The nanobody covered an alanine-rich helix flanked by glutamates, along with neighbouring strand and loop residues, on a PAN domain-containing protein from Alphaproteobacteria. All structures and binding outcomes described here were predicted by computation, and none was measured.

Target sequence: MRRLFHGTWLAAGMAVFAVQAGAEEQHCRFYPKAGLIASAYDIVGAEACKAACVETEGCAAWSYTPHNFRPETGPGWCRLMAAVDEEVDDDRDYCGRL

Starting nanobody: QVQLVESGGALVQPGGSLRLSCAASGFTSRIIDMRWYRQAPGKEREWVAGILRKTGSTSYEDSVKGRFTISRDDARNTVYLQMNSLKPEDTAVYYCAALTTRVRPPGRLETYWGQGTQVTVSS

Computed backbone of the complex, before any changes:
């Protein structure tokens, strides 16, 4: 039961960000209750999509669809929402709540 | 709402090094990430490297890993691309881009682009 404890031993606060990137490991897709508050098709990486949510007023959740052929480096679809209506399992997409 | 100016492109020999700069101005506190792209003649523009503004997290396209380093100087609102061990296939126009949130209307995402700087690697 102690999977993501990267750096736990050192207790170095430096590892704090590896843990919250757990949303980047969780494959899921969110659908919004009342539509998207923002979206873009040229976002590179789930981490950048999450950062866009953090910086967008009213954003509470994000959903990211990677590029079909270059999932780590290609332009992907980032969707930002105030509220999640439905969360579905997905073997490719990433999603997360703030 | 954000302006980007690249500089540093040049003609260099294979194996050489070059440092590109991208100075940002305007509503720079709205920048979420900054990226380098490149476009060789007859090819599509491709992403090369990126850096998140707040965390400093970096990422690279596979063909440049270990040779290129993206970095930032927040005091100058400038992002750099240090390019080492340059190869002829690195020849391209290099573009800086910034993902931002808009001020008006708020909540919208928008990407701003620079004009590009030419890098030529040739013997």
């Amino acid at each position: 039961m102690r999977r993501l404890f990267h750096g736990t031993w050192l207790a170095a606060g430096m590892a704090v960000f590896a843990v919250q990137a757990g949303a980047e490991e969780q494959h899921c897709r969110f659908y919004p209750k009342a539509g998207l508050i923002a979206s873009a098709y040229d976002i590179v990486g789930a981490e950048a999509c999450k950062a866009a949510c953090v910086e967008t007023e009213g954003c509470a959740a994000w959903s990211y669809t990677p590029h079909n052929f270059r999932p780590e480096t290609g332009p992907g679809w980032c969707r930002l929402m105030a509220a999640v209506d439905e969360e579905v399992d997905d073997d490719r997409d990433y999603c997360g709540r703030l | 709402q954000v302006q980007l100016v690249e500089s540093g492109g040049a003609l260099v020999q294979p194996g050489g090094s070059l440092r590109l700069s991208c100075a940002a101005s305007g509503f720079t506190s709205r920048i979420i990430d900054m990226r380098w792209y490149r476009q060789a003649p007859g090819k599509e523009r491709e992403w090369v490297a990126g850096i998140l503004r707040k965390t400093g997290s970096t990422s690279y396209e596979d063909s440049v890993k270990g040779r290129f380093t993206i970095s930032r100087d927040d005091a100058r609102n400038t992002v750099y691309l240090q390019m080492n061990s340059l190869k002829p296939e690195d020849t391209a126009v290099y573009y800086c881009a910034a993902l931002t949130t808009r001020v008006r209307p708020p909540g919208r995402l928008e990407t701003y682009w620079g004009q590009g700087t030419q890098v030529t690697v040739s013997s």

Residues were numbered sequentially along each chain, without an antibody numbering scheme. Each mutant was built on and compared with the best design so far, called the parent, and all substitutions were in the binder.

The substitution p.Arg53Leu replaced a CDR2 arginine that formed a salt bridge with Glu55 on the target helix. The mutant scored far below the parent and was dropped. It could not be placed reliably on the target. Leucine cannot pair with a carboxylate, but this result alone did not show that the missing bridge was the cause.

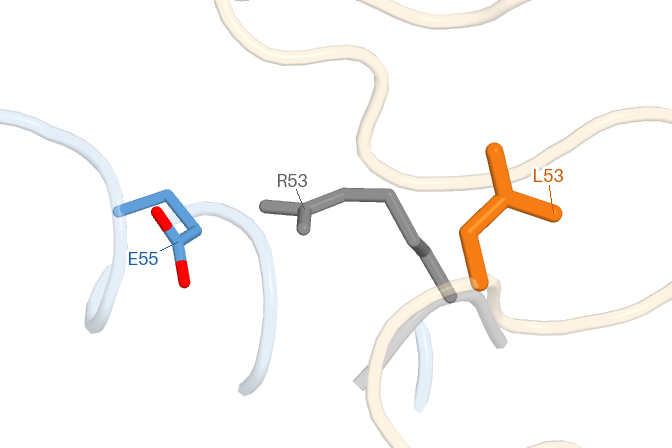
The p.Arg53Leu site beside target Glu55, with the old side chain in gray, the new one in orange and the target in blue. Only one of the repeated predictions is pictured each time, with dashes for its possible hydrogen bonds; the text follows the consensus of the predictions, so the two can differ.

In p.Lys54Arg/p.Leu109Phe, the original CDR2 lysine had lain against target Glu55 in a salt bridge, and the CDR3 leucine had rested on target Ala38, Ser39, Ala40 and Ala52. The predicted effect was strongly negative. No dependable complex emerged. Since arginine kept the positive charge, the bulkier phenylalanine was a plausible culprit, although the pair did not separate the two effects.

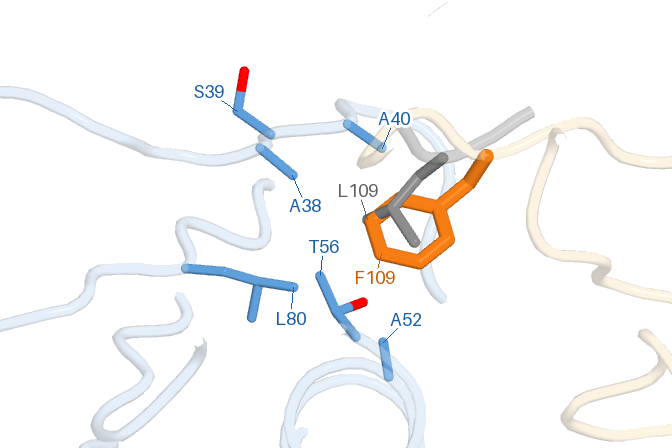
The p.Leu109Phe site with target Ala38, Ser39, Ala40, Ala52, Thr56 and Leu80.

Both CDR2 residues that formed salt bridges with target Glu55 were exchanged in p.Arg53Tyr/p.Lys54Ala. This mutant scored about level with the parent, which was retained. Neither new residue held a steady contact, and binder Ser57 and Thr101 lost their contacts with target Glu47 and Glu55, respectively. However, Arg30 in CDR1 gained a salt bridge to Glu55, which may have compensated. Neither original bridge was therefore indispensable.

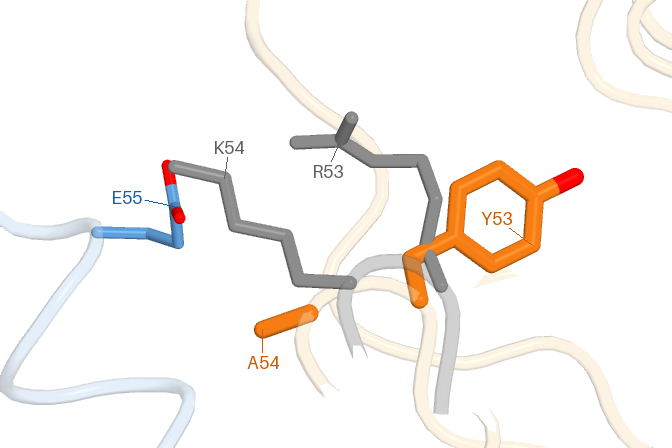
The p.Arg53Tyr/p.Lys54Ala sites with target Glu55.

With p.Leu52Ile, a CDR2 leucine lying against Glu47 and Ala48 of the target helix became its isomer. The mutant was a better predicted binder and became the parent. Ile52 still touched Glu47 but met Ala51 in place of Ala48. Branching closer to the backbone probably fitted this stretch of helix better, with no change in size or charge.

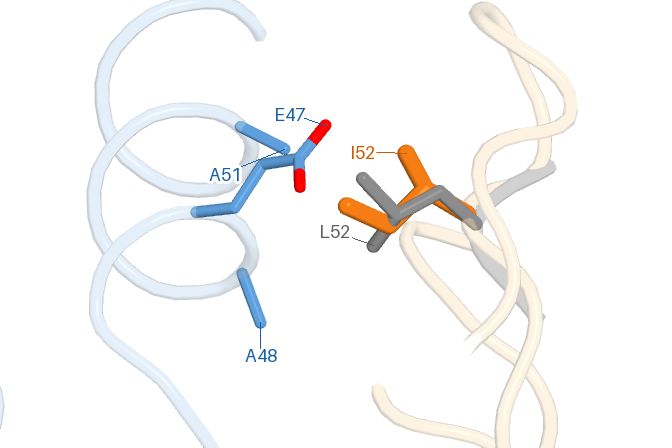
The p.Leu52Ile site with target Glu47, Ala48 and Ala51.

The mutant p.Ile32Val/p.Arg53Tyr shortened the CDR1 isoleucine that covered target Ala51, Ala52 and Glu55, and replaced the arginine paired with Glu55. It was far inferior by the score, and its position on the target was uncertain. Tyr53 had been tolerated alongside Ala54, so lost nonpolar contact at position 32 seemed the likelier cause, though valine was not tested alone.

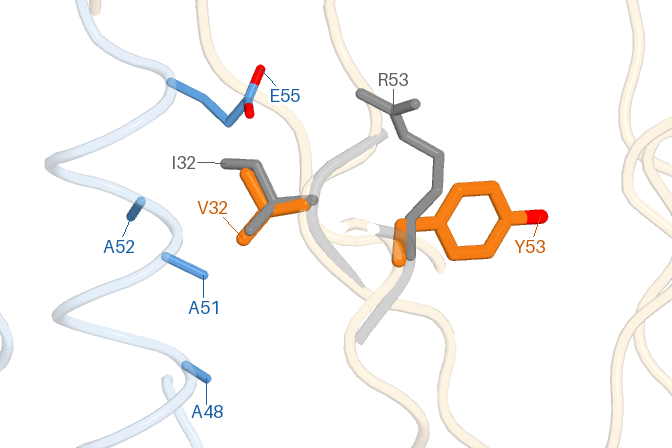
The p.Ile32Val/p.Arg53Tyr mutant laid onto the parent's pose, with target Ala48, Ala51, Ala52 and Glu55.

The same isoleucine, seated on target Ala51, Ala52 and Glu55, was changed alone in p.Ile32Tyr. This mutant was expected to be a much weaker binder. The prediction gave no trustworthy arrangement of the two chains. Alanines let a partner approach a helix closely, and a tyrosine ring may have needed more room than that approach left.

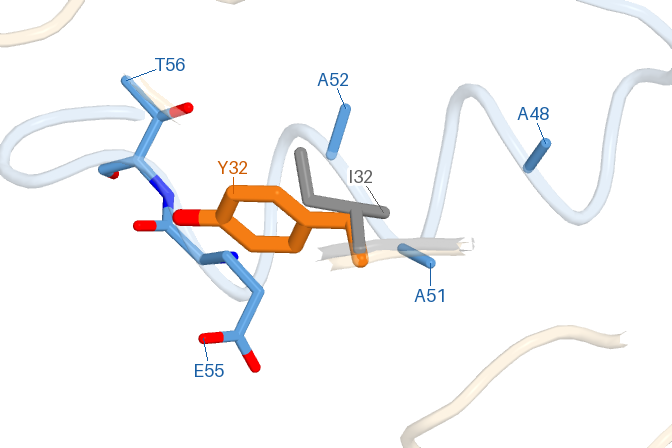
The p.Ile32Tyr mutant overlaid on the parent's pose, with target Ala48, Ala51, Ala52, Glu55 and Thr56.

In p.Ser57Glu/p.Thr101Lys, charged residues replaced a CDR2 serine hydrogen-bonded to target Glu47 and a CDR3 threonine that leaned on target Glu55. The pair scored far below the parent, with no reliable binding geometry. Glu57 could have been repelled by Glu47, and lysine could have been too long for the threonine's place despite its complementary charge.

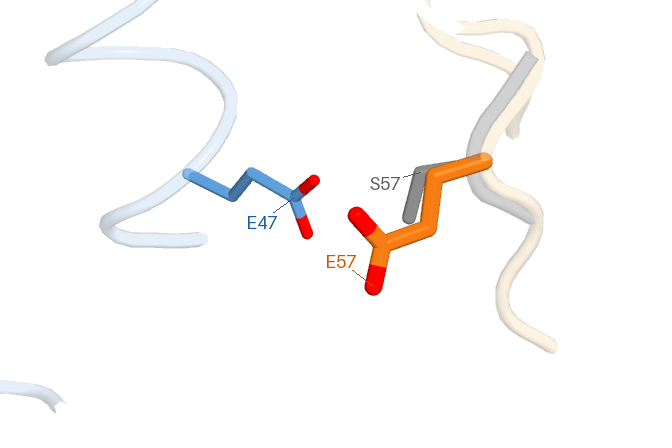
The p.Ser57Glu substitution laid onto the parent's pose, beside target Glu47.

Next, p.Leu109Phe was made alone, at a CDR3 leucine that in this parent touched target Ser39, Ala40 and Ala52. The result was a much poorer predicted binder. No convincing complex was obtained, but the ring was probably a poor fit between the target's strand and helix. This substitution could thus have accounted for the earlier result with p.Lys54Arg.

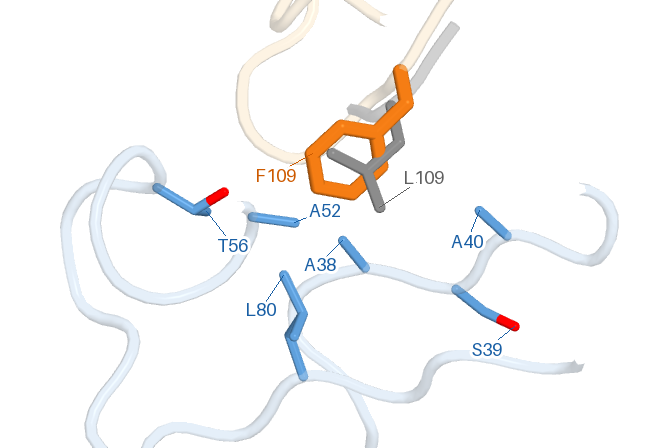
The p.Leu109Phe site among target Ala38, Ser39, Ala40, Ala52, Thr56 and Leu80.

Near the start of CDR3, p.Leu99Pro replaced a leucine in contact with Ile43 of a target loop. The predicted effect was large and negative, and the binding mode was left unresolved. Proline lacks both leucine's reach and a backbone amide hydrogen, so it may have removed a hydrophobic contact and distorted the base of CDR3.

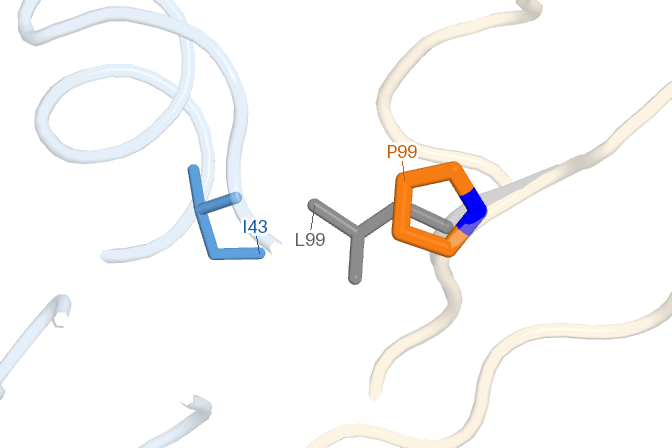
The p.Leu99Pro mutant superposed on the parent's pose, beside target Ile43.

The substitution p.Arg104Asp reversed the charge of a CDR3 residue that had no lasting contact with the target. Predicted binding was essentially unchanged, and the parent stayed. Aspartate made no steady contact either, which suggested that charge mattered little at this position.

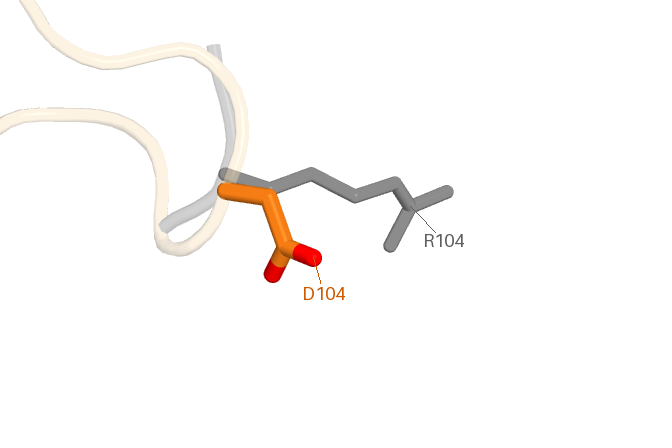
The p.Arg104Asp site, with no target residue near enough to be drawn.

Another CDR3 arginine, which only grazed target Ala38, was exchanged in p.Arg108Phe. The mutant was inferior to the parent by the score. Phenylalanine brushed Ala38 just as lightly, while the salt bridge between binder Arg53 and target Glu55 disappeared. The local contacts did not explain the decline, which may have been indirect.

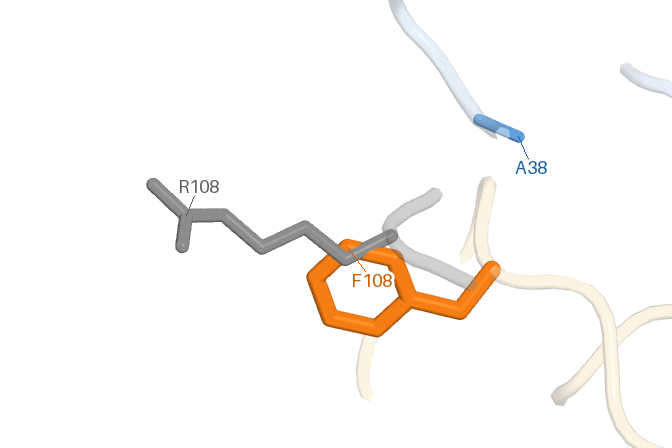
The p.Arg108Phe site with target Ala38.

The mutant p.Ile52Leu/p.Thr111Asp reverted the CDR2 isoleucine touching target Glu47 and Ala51, and replaced a CDR3 threonine hydrogen-bonded to target Asp42. It was expected to be a far weaker binder and could not be positioned with confidence. Leu52 had already scored below Ile52 but had supported a defined complex, so repulsion between Asp111 and Asp42 probably added to the loss.

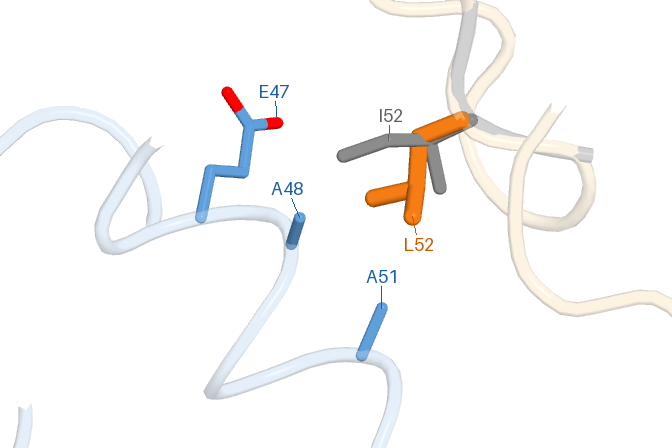
The p.Ile52Leu substitution laid onto the parent's pose, with target Glu47, Ala48 and Ala51.

Two CDR1 residues changed in p.Ile32Val/p.Arg35Gln: the isoleucine over target Ala51, Ala52 and Glu55, and an arginine hydrogen-bonded to the backbone of target Asp42. This mutant scored far below the parent, and its contacts could not be assigned. Both replacements were shorter, and either might have failed to reach its partner.

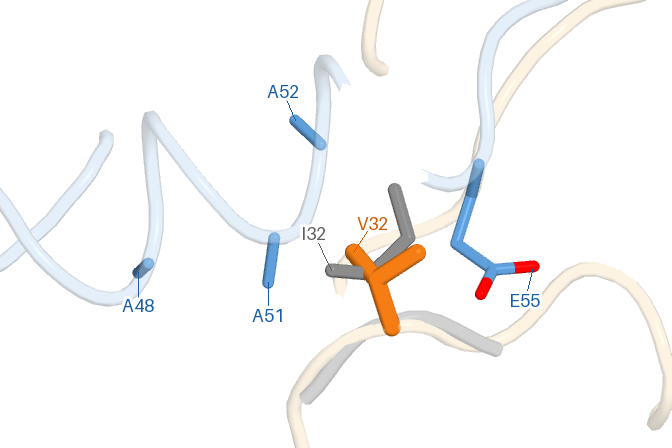
The p.Ile32Val substitution overlaid on the parent's pose, with target Ala48, Ala51, Ala52 and Glu55.

In p.Asp33Tyr/p.Thr101Arg, the CDR1 aspartate had made only glancing contact with target Ala48, while the CDR3 threonine had rested against target Glu55. The combination gave a much poorer predicted binder, without a credible bound structure. Either larger side chain could have crowded the helix. As with lysine earlier, a positive charge at position 101 was not tested alone.

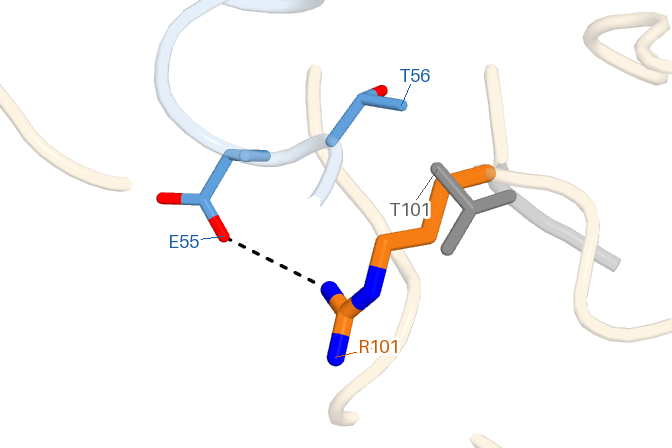
The p.Thr101Arg site with target Glu55 and Thr56.

Within CDR3, p.Thr101Val/p.Arg104Tyr exchanged the threonine against target Glu55 and the arginine that had no steady partner. The predicted effect was positive, and both substitutions passed into the new parent. Val101 kept the contact with Glu55, whereas Tyr104 made no lasting contact. Valine has threonine's shape with a methyl in place of the hydroxyl, which may have suited the aliphatic part of the glutamate, but the gain could not be assigned to either substitution alone.

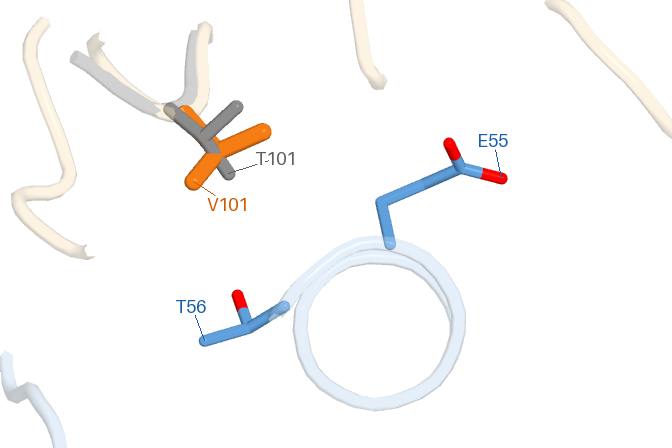
The p.Thr101Val site with target Glu55 and Thr56.

The mutant p.Ile32Leu/p.Val101Ser altered the CDR1 isoleucine on target Ala51, Ala52 and Glu55 together with the CDR3 valine on Glu55. By the score it was far inferior, and no well-defined complex resulted. Both positions lost their beta branching, and serine was also smaller and more polar, so the fit around Glu55 may have loosened.

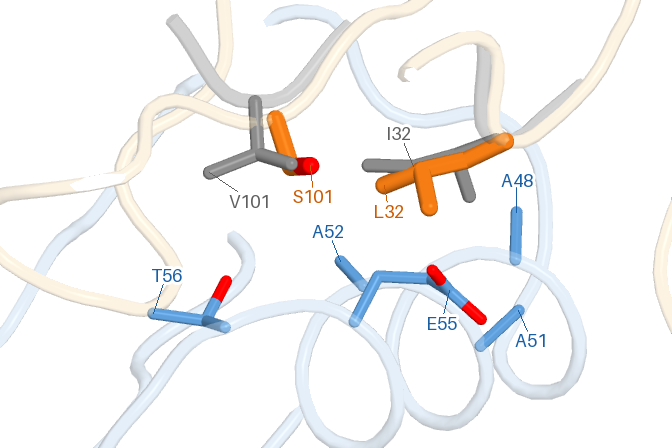
The p.Ile32Leu/p.Val101Ser mutant laid onto the parent's pose, with target Ala48, Ala51, Ala52, Glu55 and Thr56.

The best design overall carried p.Leu52Ile/p.Thr101Val/p.Arg104Tyr. It scored far above the starting nanobody, and its interface was predicted with moderate confidence.

Final nanobody: QVQLVESGGALVQPGGSLRLSCAASGFTSRIIDMRWYRQAPGKEREWVAGIIRKTGSTSYEDSVKGRFTISRDDARNTVYLQMNSLKPEDTAVYYCAALTVRVYPPGRLETYWGQGTQVTVSS

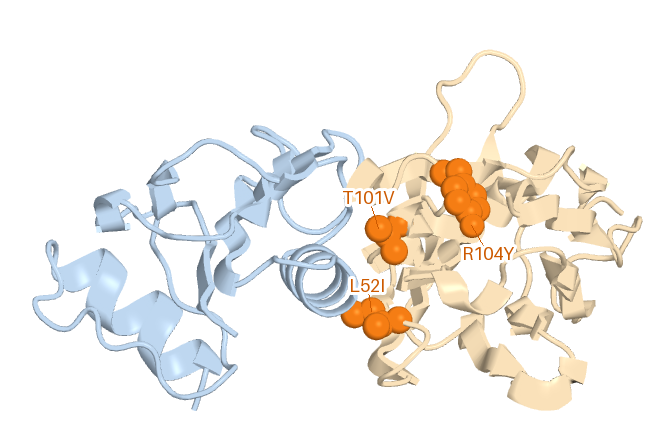
The whole final complex, with the target in pale blue, the binder in pale orange and the side chains that differ from the start as orange spheres.

Against the target helix, the predictions favored compact, beta-branched, nonpolar side chains: Ile32 over Ala51, Ala52 and Glu55, Ile52 on Glu47 and Ala51, and Val101 on Glu55. Beyond the helix, binder Leu109 covered target Ala38 to Ala40, Leu99 met Ile43, and framework Trp47 met Val44 and Thr73, with framework Glu61 also touching Thr73. The favored design kept hydrogen bonds from binder Ser57 to target Glu47, and from Thr111 and Arg35 to target Asp42. It also offered Glu55 a positive partner, Lys54, although Arg30 appeared able to fill that role. Position 104 tolerated varied chemistry.

The predictions disfavored tyrosine at binder position 32, phenylalanine at 108 or 109, proline at 99 and leucine at 53. On the less direct evidence of paired substitutions, they also argued against valine or leucine at 32, glutamine at 35, serine or long basic residues at 101, and acidic residues at 57 or 111, opposite the target's own carboxylates.